Target, a HEAT repeat domain-containing protein from bacteria: MSKVRIKKIQKRNSNFGRRLLTKCLILGLRIKSVDVRTYILQALGKIGDELADPIILDAAKSKDNTIRRFAISALADIGNDRAIDAIIDALNDKESDIRATAAMSLGLLGDMKAEDQLIKLLDDEDDSVRTQAIIALGNLRSNKAFTKLNQMTLTETNEWIRRYISQAIIEIEGGHRS

Starting design, a 69-residue minibinder: MSEEELIKKMAKPVVAAAEKHAKKKKIFKKNSNGSGKDLKKLKKLDEEFFDDLEDIAEKGEEEYEEEKE

The site is mostly helical. Target Phe16, Leu20, Leu21, Cys24, Leu25 and Leu27 form a hydrophobic surface that continues to Val36, Tyr39, Ile40 and Ala43, bordered by charged residues such as Arg12, Lys23, Asp35 and Lys46. The binder lays two helices across it. All structures and binding effects here are model predictions, and experiments might show otherwise.

## Step 1: positions 3 and 7

E3Y+I7V is predicted to bind better than the starting design. In the binder's first helix, Glu3 rests against target Phe16 and forms a salt bridge with Lys23. Tyr3 gives up that charge pair but packs against both residues and hydrogen-bonds to the target backbone at Leu20. The smaller Val7 keeps Ile7's contacts with target Leu20 and Lys23. An aromatic ring plausibly suits this greasy patch, though neither replacement is tested alone. Both are carried forward in the parent sequence, the best design so far.

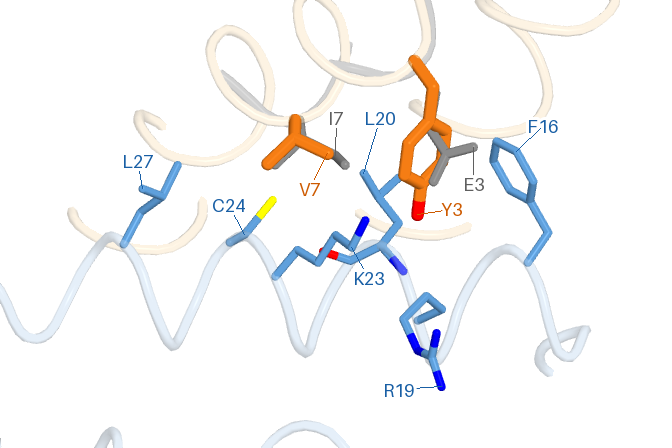
E3Y+I7V near target Phe16, Leu20 and Lys23, with old side chains in gray, new ones in orange and target residues in blue. Here and below, any dashes link polar atoms that lie close in one sampled model; the description keeps to bonds found in a majority of the models.

## Step 2: positions 3 and 7

Y3E+V7Q is predicted to bind worse than the parent sequence. The restored Glu3 touches only target Phe16, without the backbone hydrogen bond or its earlier salt bridge. Gln7 trades target Leu20 for Leu27, and binder Ala11 loses target Cys24 and Leu27. Two polar side chains probably cover this hydrophobic surface less well, and the pair is dropped.

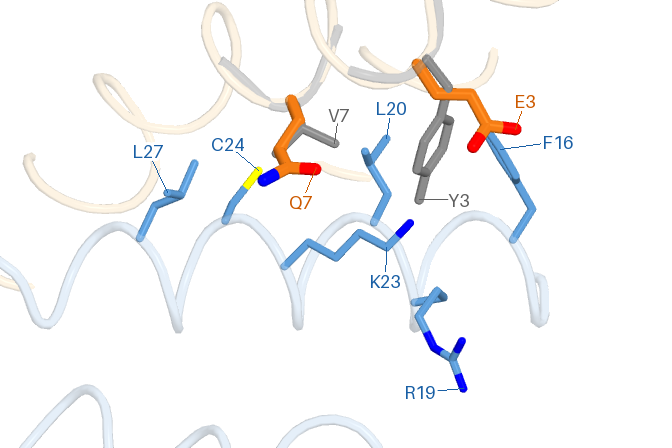
Y3E+V7Q beside target Phe16, Leu20, Lys23 and Leu27.

## Step 3: positions 25 and 50

With K25M+F50M, the design is predicted to bind better. Met25, in the first helix, lies against target Tyr39 as Lys25 does, but carries no charge. Met50, in the second, retains Phe50's contacts with target Ala43 and Lys46 while losing Ile9. Binder Ala22 shifts from target Asp35 and Val36 to Tyr39. A flexible, nonpolar side chain may suit the tyrosine ring, but the contacts do not reveal which replacement helps. Both join the parent sequence.

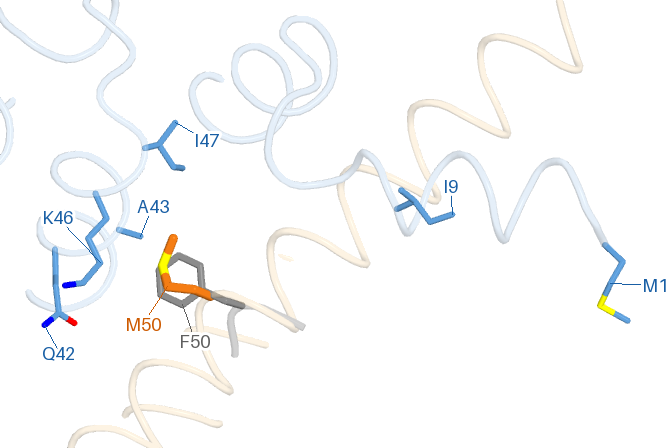
F50M with target Ile9, Ala43 and Lys46.

## Step 4: positions 54 and 57

E54Y+A57G is predicted to bind about as well as the parent sequence. Tyr54 loses Glu54's salt bridge to target Arg12, but still lies along that residue and also reaches Leu21. Gly57 only grazes target Gly17 and Leu21, where Ala57 fits its methyl group. New ring packing may offset these losses, or they may matter little. Neither replacement is kept.

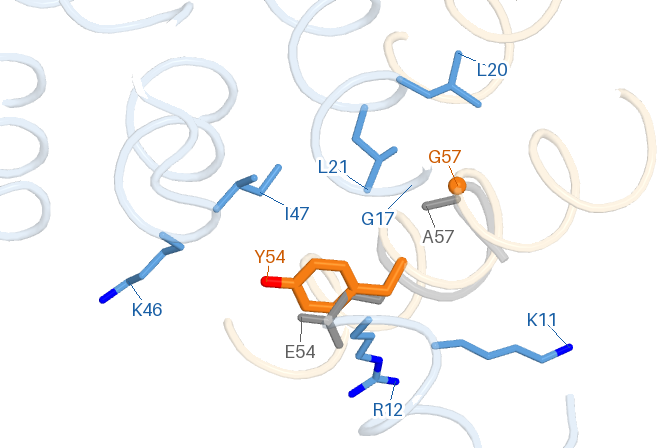
E54Y+A57G near target Arg12, Gly17 and Leu21.

## Step 5: positions 6 and 58

L6W+E58Y leaves predicted binding essentially unchanged. Trp6 covers the same target residues as Leu6, Phe16 and Leu20, while binder Tyr3 loses its backbone hydrogen bond. Glu58 has no stable partner, and Tyr58 merely brushes target Arg12 and Asn13. The larger rings appear to add little useful interface, so the parent sequence stands.

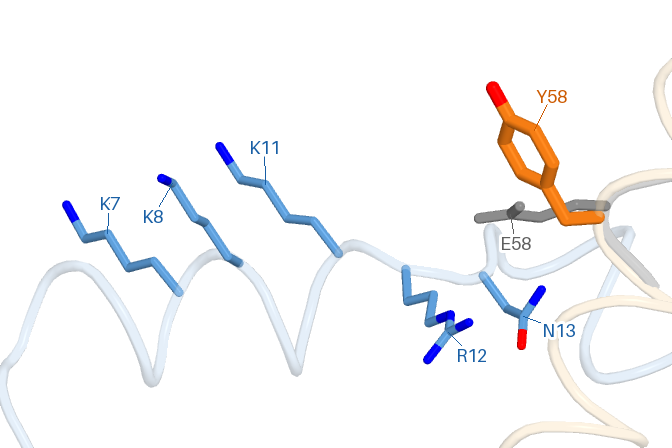
E58Y near target Arg12 and Asn13.

## Step 6: positions 21 and 53

H21V+L53A is predicted to bind much worse and is discarded. Val21 still touches target Tyr39, as His21 does. In the second helix, Leu53 spans target Leu21 and Leu25, whereas Ala53 reaches only Leu21. Binder Met50 also loses target Lys46. Shortening the leucine probably leaves a gap in the hydrophobic interface, although losing the histidine ring could contribute.

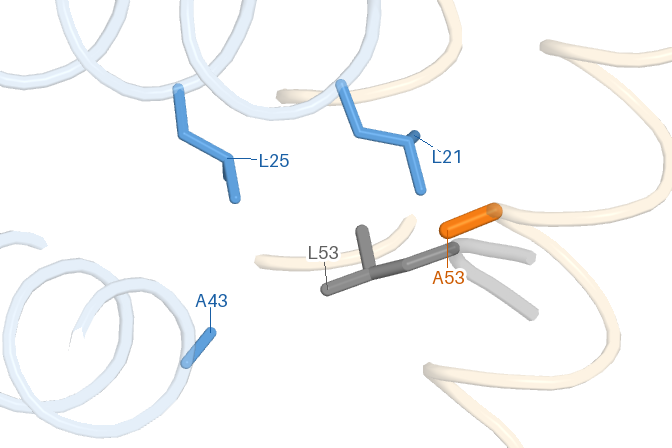
L53A with target Leu21, Leu25 and Ala43.

## Step 7: positions 10 and 54

M10H+E54K makes no appreciable difference to predicted binding. Met10 and His10 both make only glancing contact near target Cys24. Lys54 cannot pair with target Arg12 and instead rests against Asn13, forming a hydrogen bond that involves the backbone. That even a charge reversal is tolerated suggests the Glu54 salt bridge is dispensable. The parent sequence is retained.

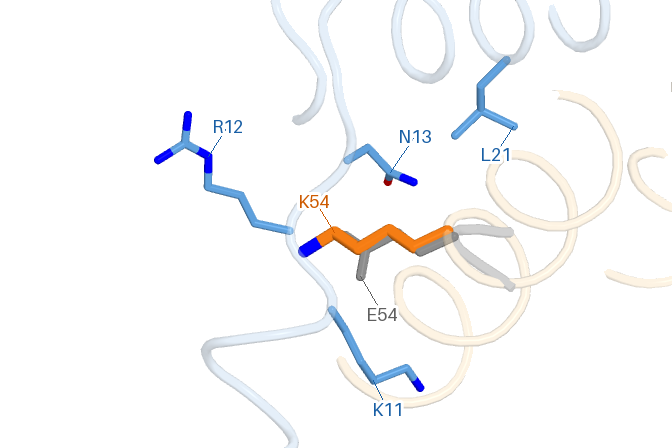
E54K beside target Arg12 and Asn13.

## Step 8: positions 49 and 50

For F49Y+M50S, predicted binding is level with the parent sequence. Tyr49 preserves Phe49's packing on target Tyr39 and Ala43 and adds a hydrogen bond to the Tyr39 backbone. The short Ser50 loses target Ala43 and Lys46, while binder Asp46 gains a hydrogen bond to target Gln42. The polar gains may balance the lost packing. The pair is not adopted.

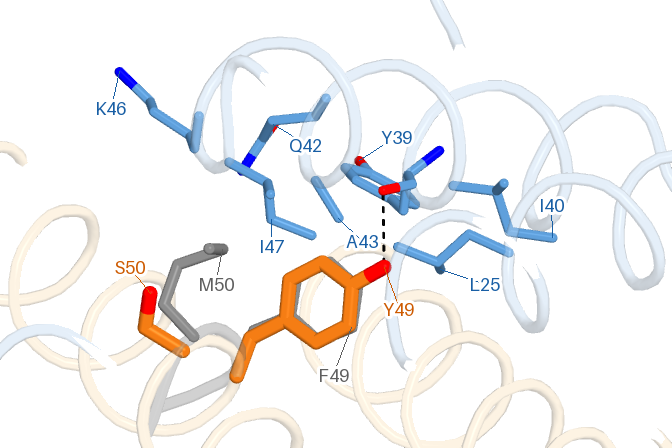
F49Y+M50S near target Tyr39, Ala43 and Lys46.

## Step 9: positions 53 and 57

L53Y+A57W is predicted to bind far worse and is set aside. In the parent sequence, Leu53 and Ala57 lie one helical turn apart, against target Gly17, Leu21 and Leu25. The variant cannot be placed reliably on the target, so its contacts are unknown. A likely explanation is that this closely fitted surface has no room for two large rings.

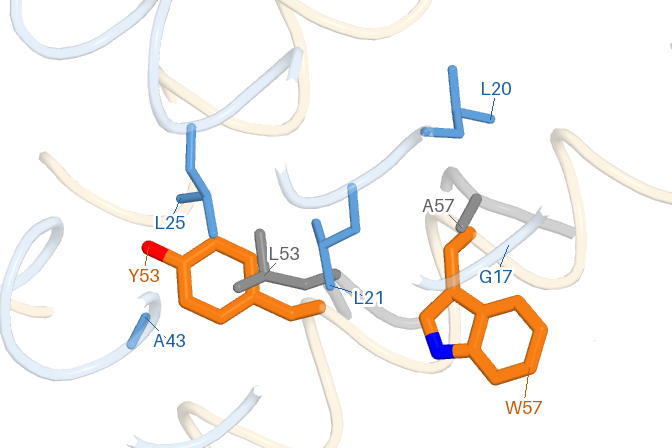
L53Y+A57W with target Gly17, Leu21 and Leu25.

## Step 10: positions 10 and 19

M10A+E19D is predicted to bind much like the parent sequence, which stays in place. Ala10 skims target Leu20 and Cys24 just as Met10 does, again suggesting a minor role for this position. Asp19, one carbon shorter than Glu19, keeps target Val36 but no longer reaches Ile31, apparently at little cost.

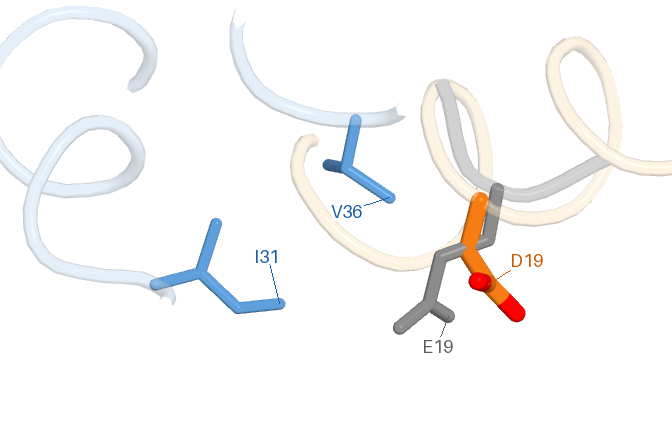
E19D beside target Ile31 and Val36.

## Step 11: positions 19 and 50

Predicted binding also holds steady with E19Q+M50R. Gln19 matches Glu19's contacts with target Ile31 and Val36, so the negative charge seems unnecessary. Arg50 finds no lasting partner, perhaps because target Lys46 shares its positive charge. As with serine, losing Met50's packing brings no evident penalty. Neither replacement is carried forward.

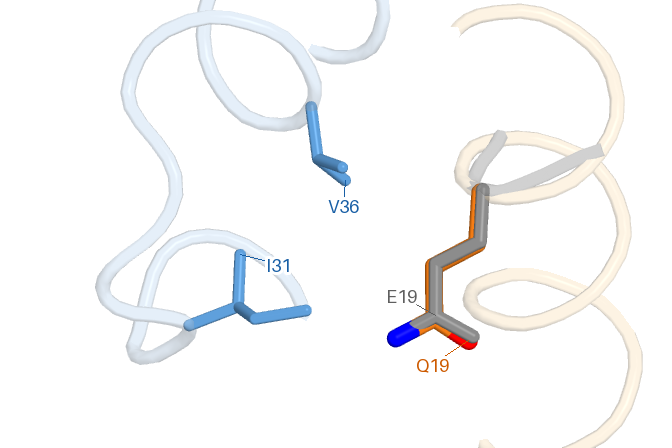
E19Q beside target Ile31 and Val36.

## Step 12: positions 14 and 22

V14A+A22V is predicted to bind neither better nor worse. Ala14 largely withdraws from target Cys24 and Leu25, which Val14 covers. Val22 extends Ala22's contact with target Tyr39 to Asp35 and Val36. Packing gained in one part of the first helix may compensate for packing lost in another, and the parent sequence is unchanged.

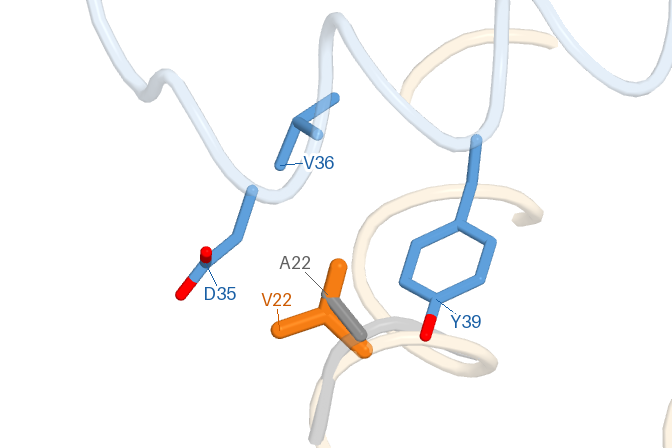
A22V with target Asp35, Val36 and Tyr39.

## Step 13: positions 7 and 53

The V7W+L53M variant is predicted to bind much worse and is not kept. Trp7 meets the same target residues as Val7 does in the current parent sequence: Leu20, Lys23, Cys24 and Leu27. Met53 likewise keeps target Leu21 and Leu25. Nearby, binder Tyr3 loses its backbone hydrogen bond and Leu6 loses target Phe16. These contacts hardly explain so large a drop. The bulky tryptophan may displace the first helix, or methionine may fit less snugly than branched leucine.

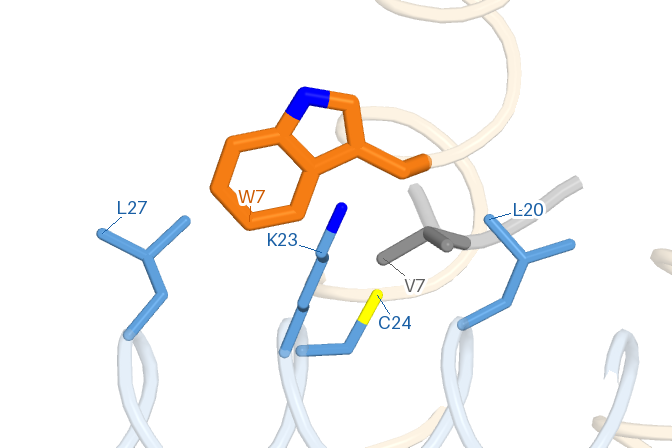
V7W among target Leu20, Lys23, Cys24 and Leu27.

## Step 14: positions 11 and 18

A11S+A18V has a neutral effect on predicted binding. Ser11 remains small enough to sit against target Cys24 and Leu27. Val18 adds target Val36 to Ala18's contact with Ile40, while neighboring binder Glu19 loses target Ile31 and Val36. The modest extra bulk seems only to redistribute packing, and the parent sequence is retained.

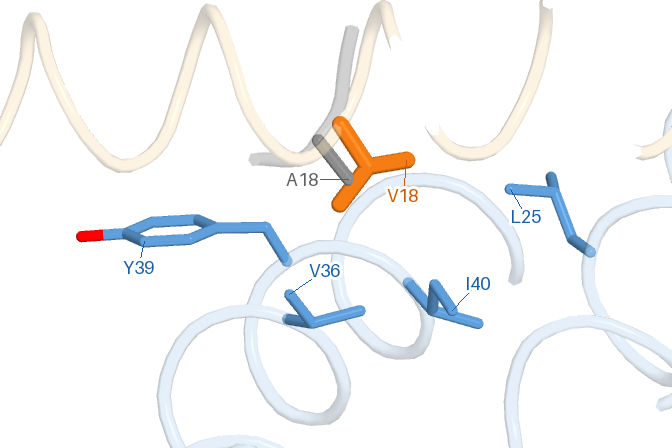
A18V near target Val36 and Ile40.

## Step 15: positions 46 and 54

D46S+E54Q is predicted to bind worse and is dropped. Binder Asp46 lightly touches target Gln42, and Ser46 only grazes target Lys46. Gln54 loses the Arg12 salt bridge and makes faint contact with target Ile9, Asn13 and Leu21. Tyrosine and lysine lose that bridge too without a net penalty, so its loss alone is an unlikely explanation. Glutamine may lack their compensating contacts, or removing both acids may matter beside the target's basic residues.

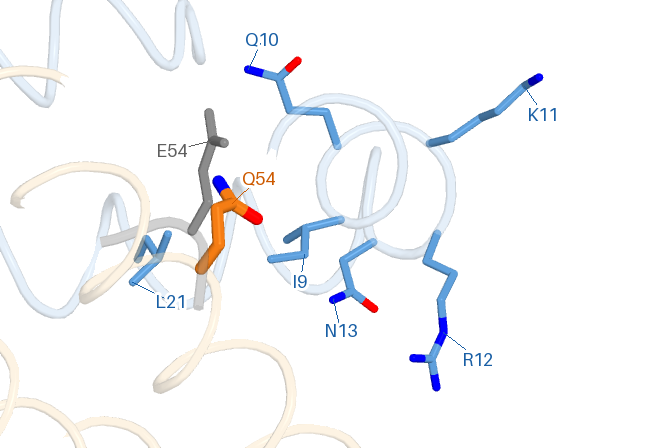
E54Q near target Ile9, Arg12, Asn13 and Leu21.

## The resulting design

The best design carries E3Y+I7V+K25M+F50M. It is predicted to bind far better than the starting design, with a confidently modelled interface.

Final sequence: MSYEELVKKMAKPVVAAAEKHAKKMKIFKKNSNGSGKDLKKLKKLDEEFMDDLEDIAEKGEEEYEEEKE

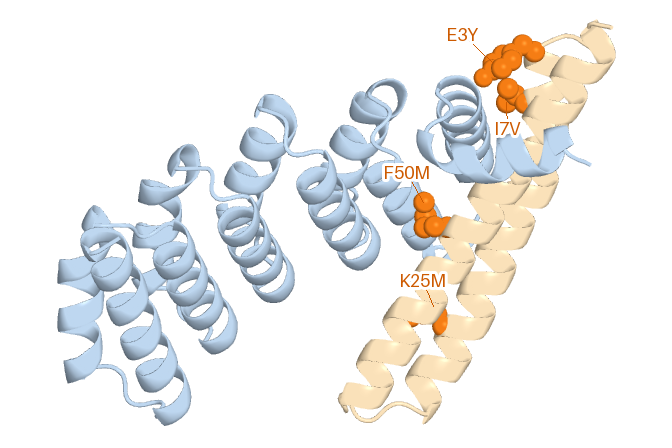
The final complex, with the target in pale blue, the binder in pale orange and side chains that differ from the start as orange spheres.

## What the predictions favor

The predictions favor close-fitting nonpolar side chains along the target's hydrophobic surface. In the binder's first helix, this means an aromatic Tyr3 against target Phe16 and Lys23, a compact Val7 among target Leu20, Cys24 and Leu27, and small residues at binder positions 11, 18 and 22. Binder His21 and Met25 cover target Tyr39.

In the second helix, Leu53 on target Leu21 and Leu25 appears the most demanding position. Every variant that replaces it is predicted to bind far worse, although each carries a second replacement. A small residue at binder position 57 fits against target Gly17, and an aromatic one at 49 suits target Tyr39 and Ala43. Met50 arrives in a favorable pair but seems replaceable, as do binder residues 10 and 19. Binder Asp51 and Glu54 offer acidic partners to target Arg12, though Glu54 is not essential.

The predictions argue against replacing Leu53, crowding binder positions 7 or 57 with tryptophan, pairing polar residues at 3 and 7, and removing the acids at 46 and 54 together.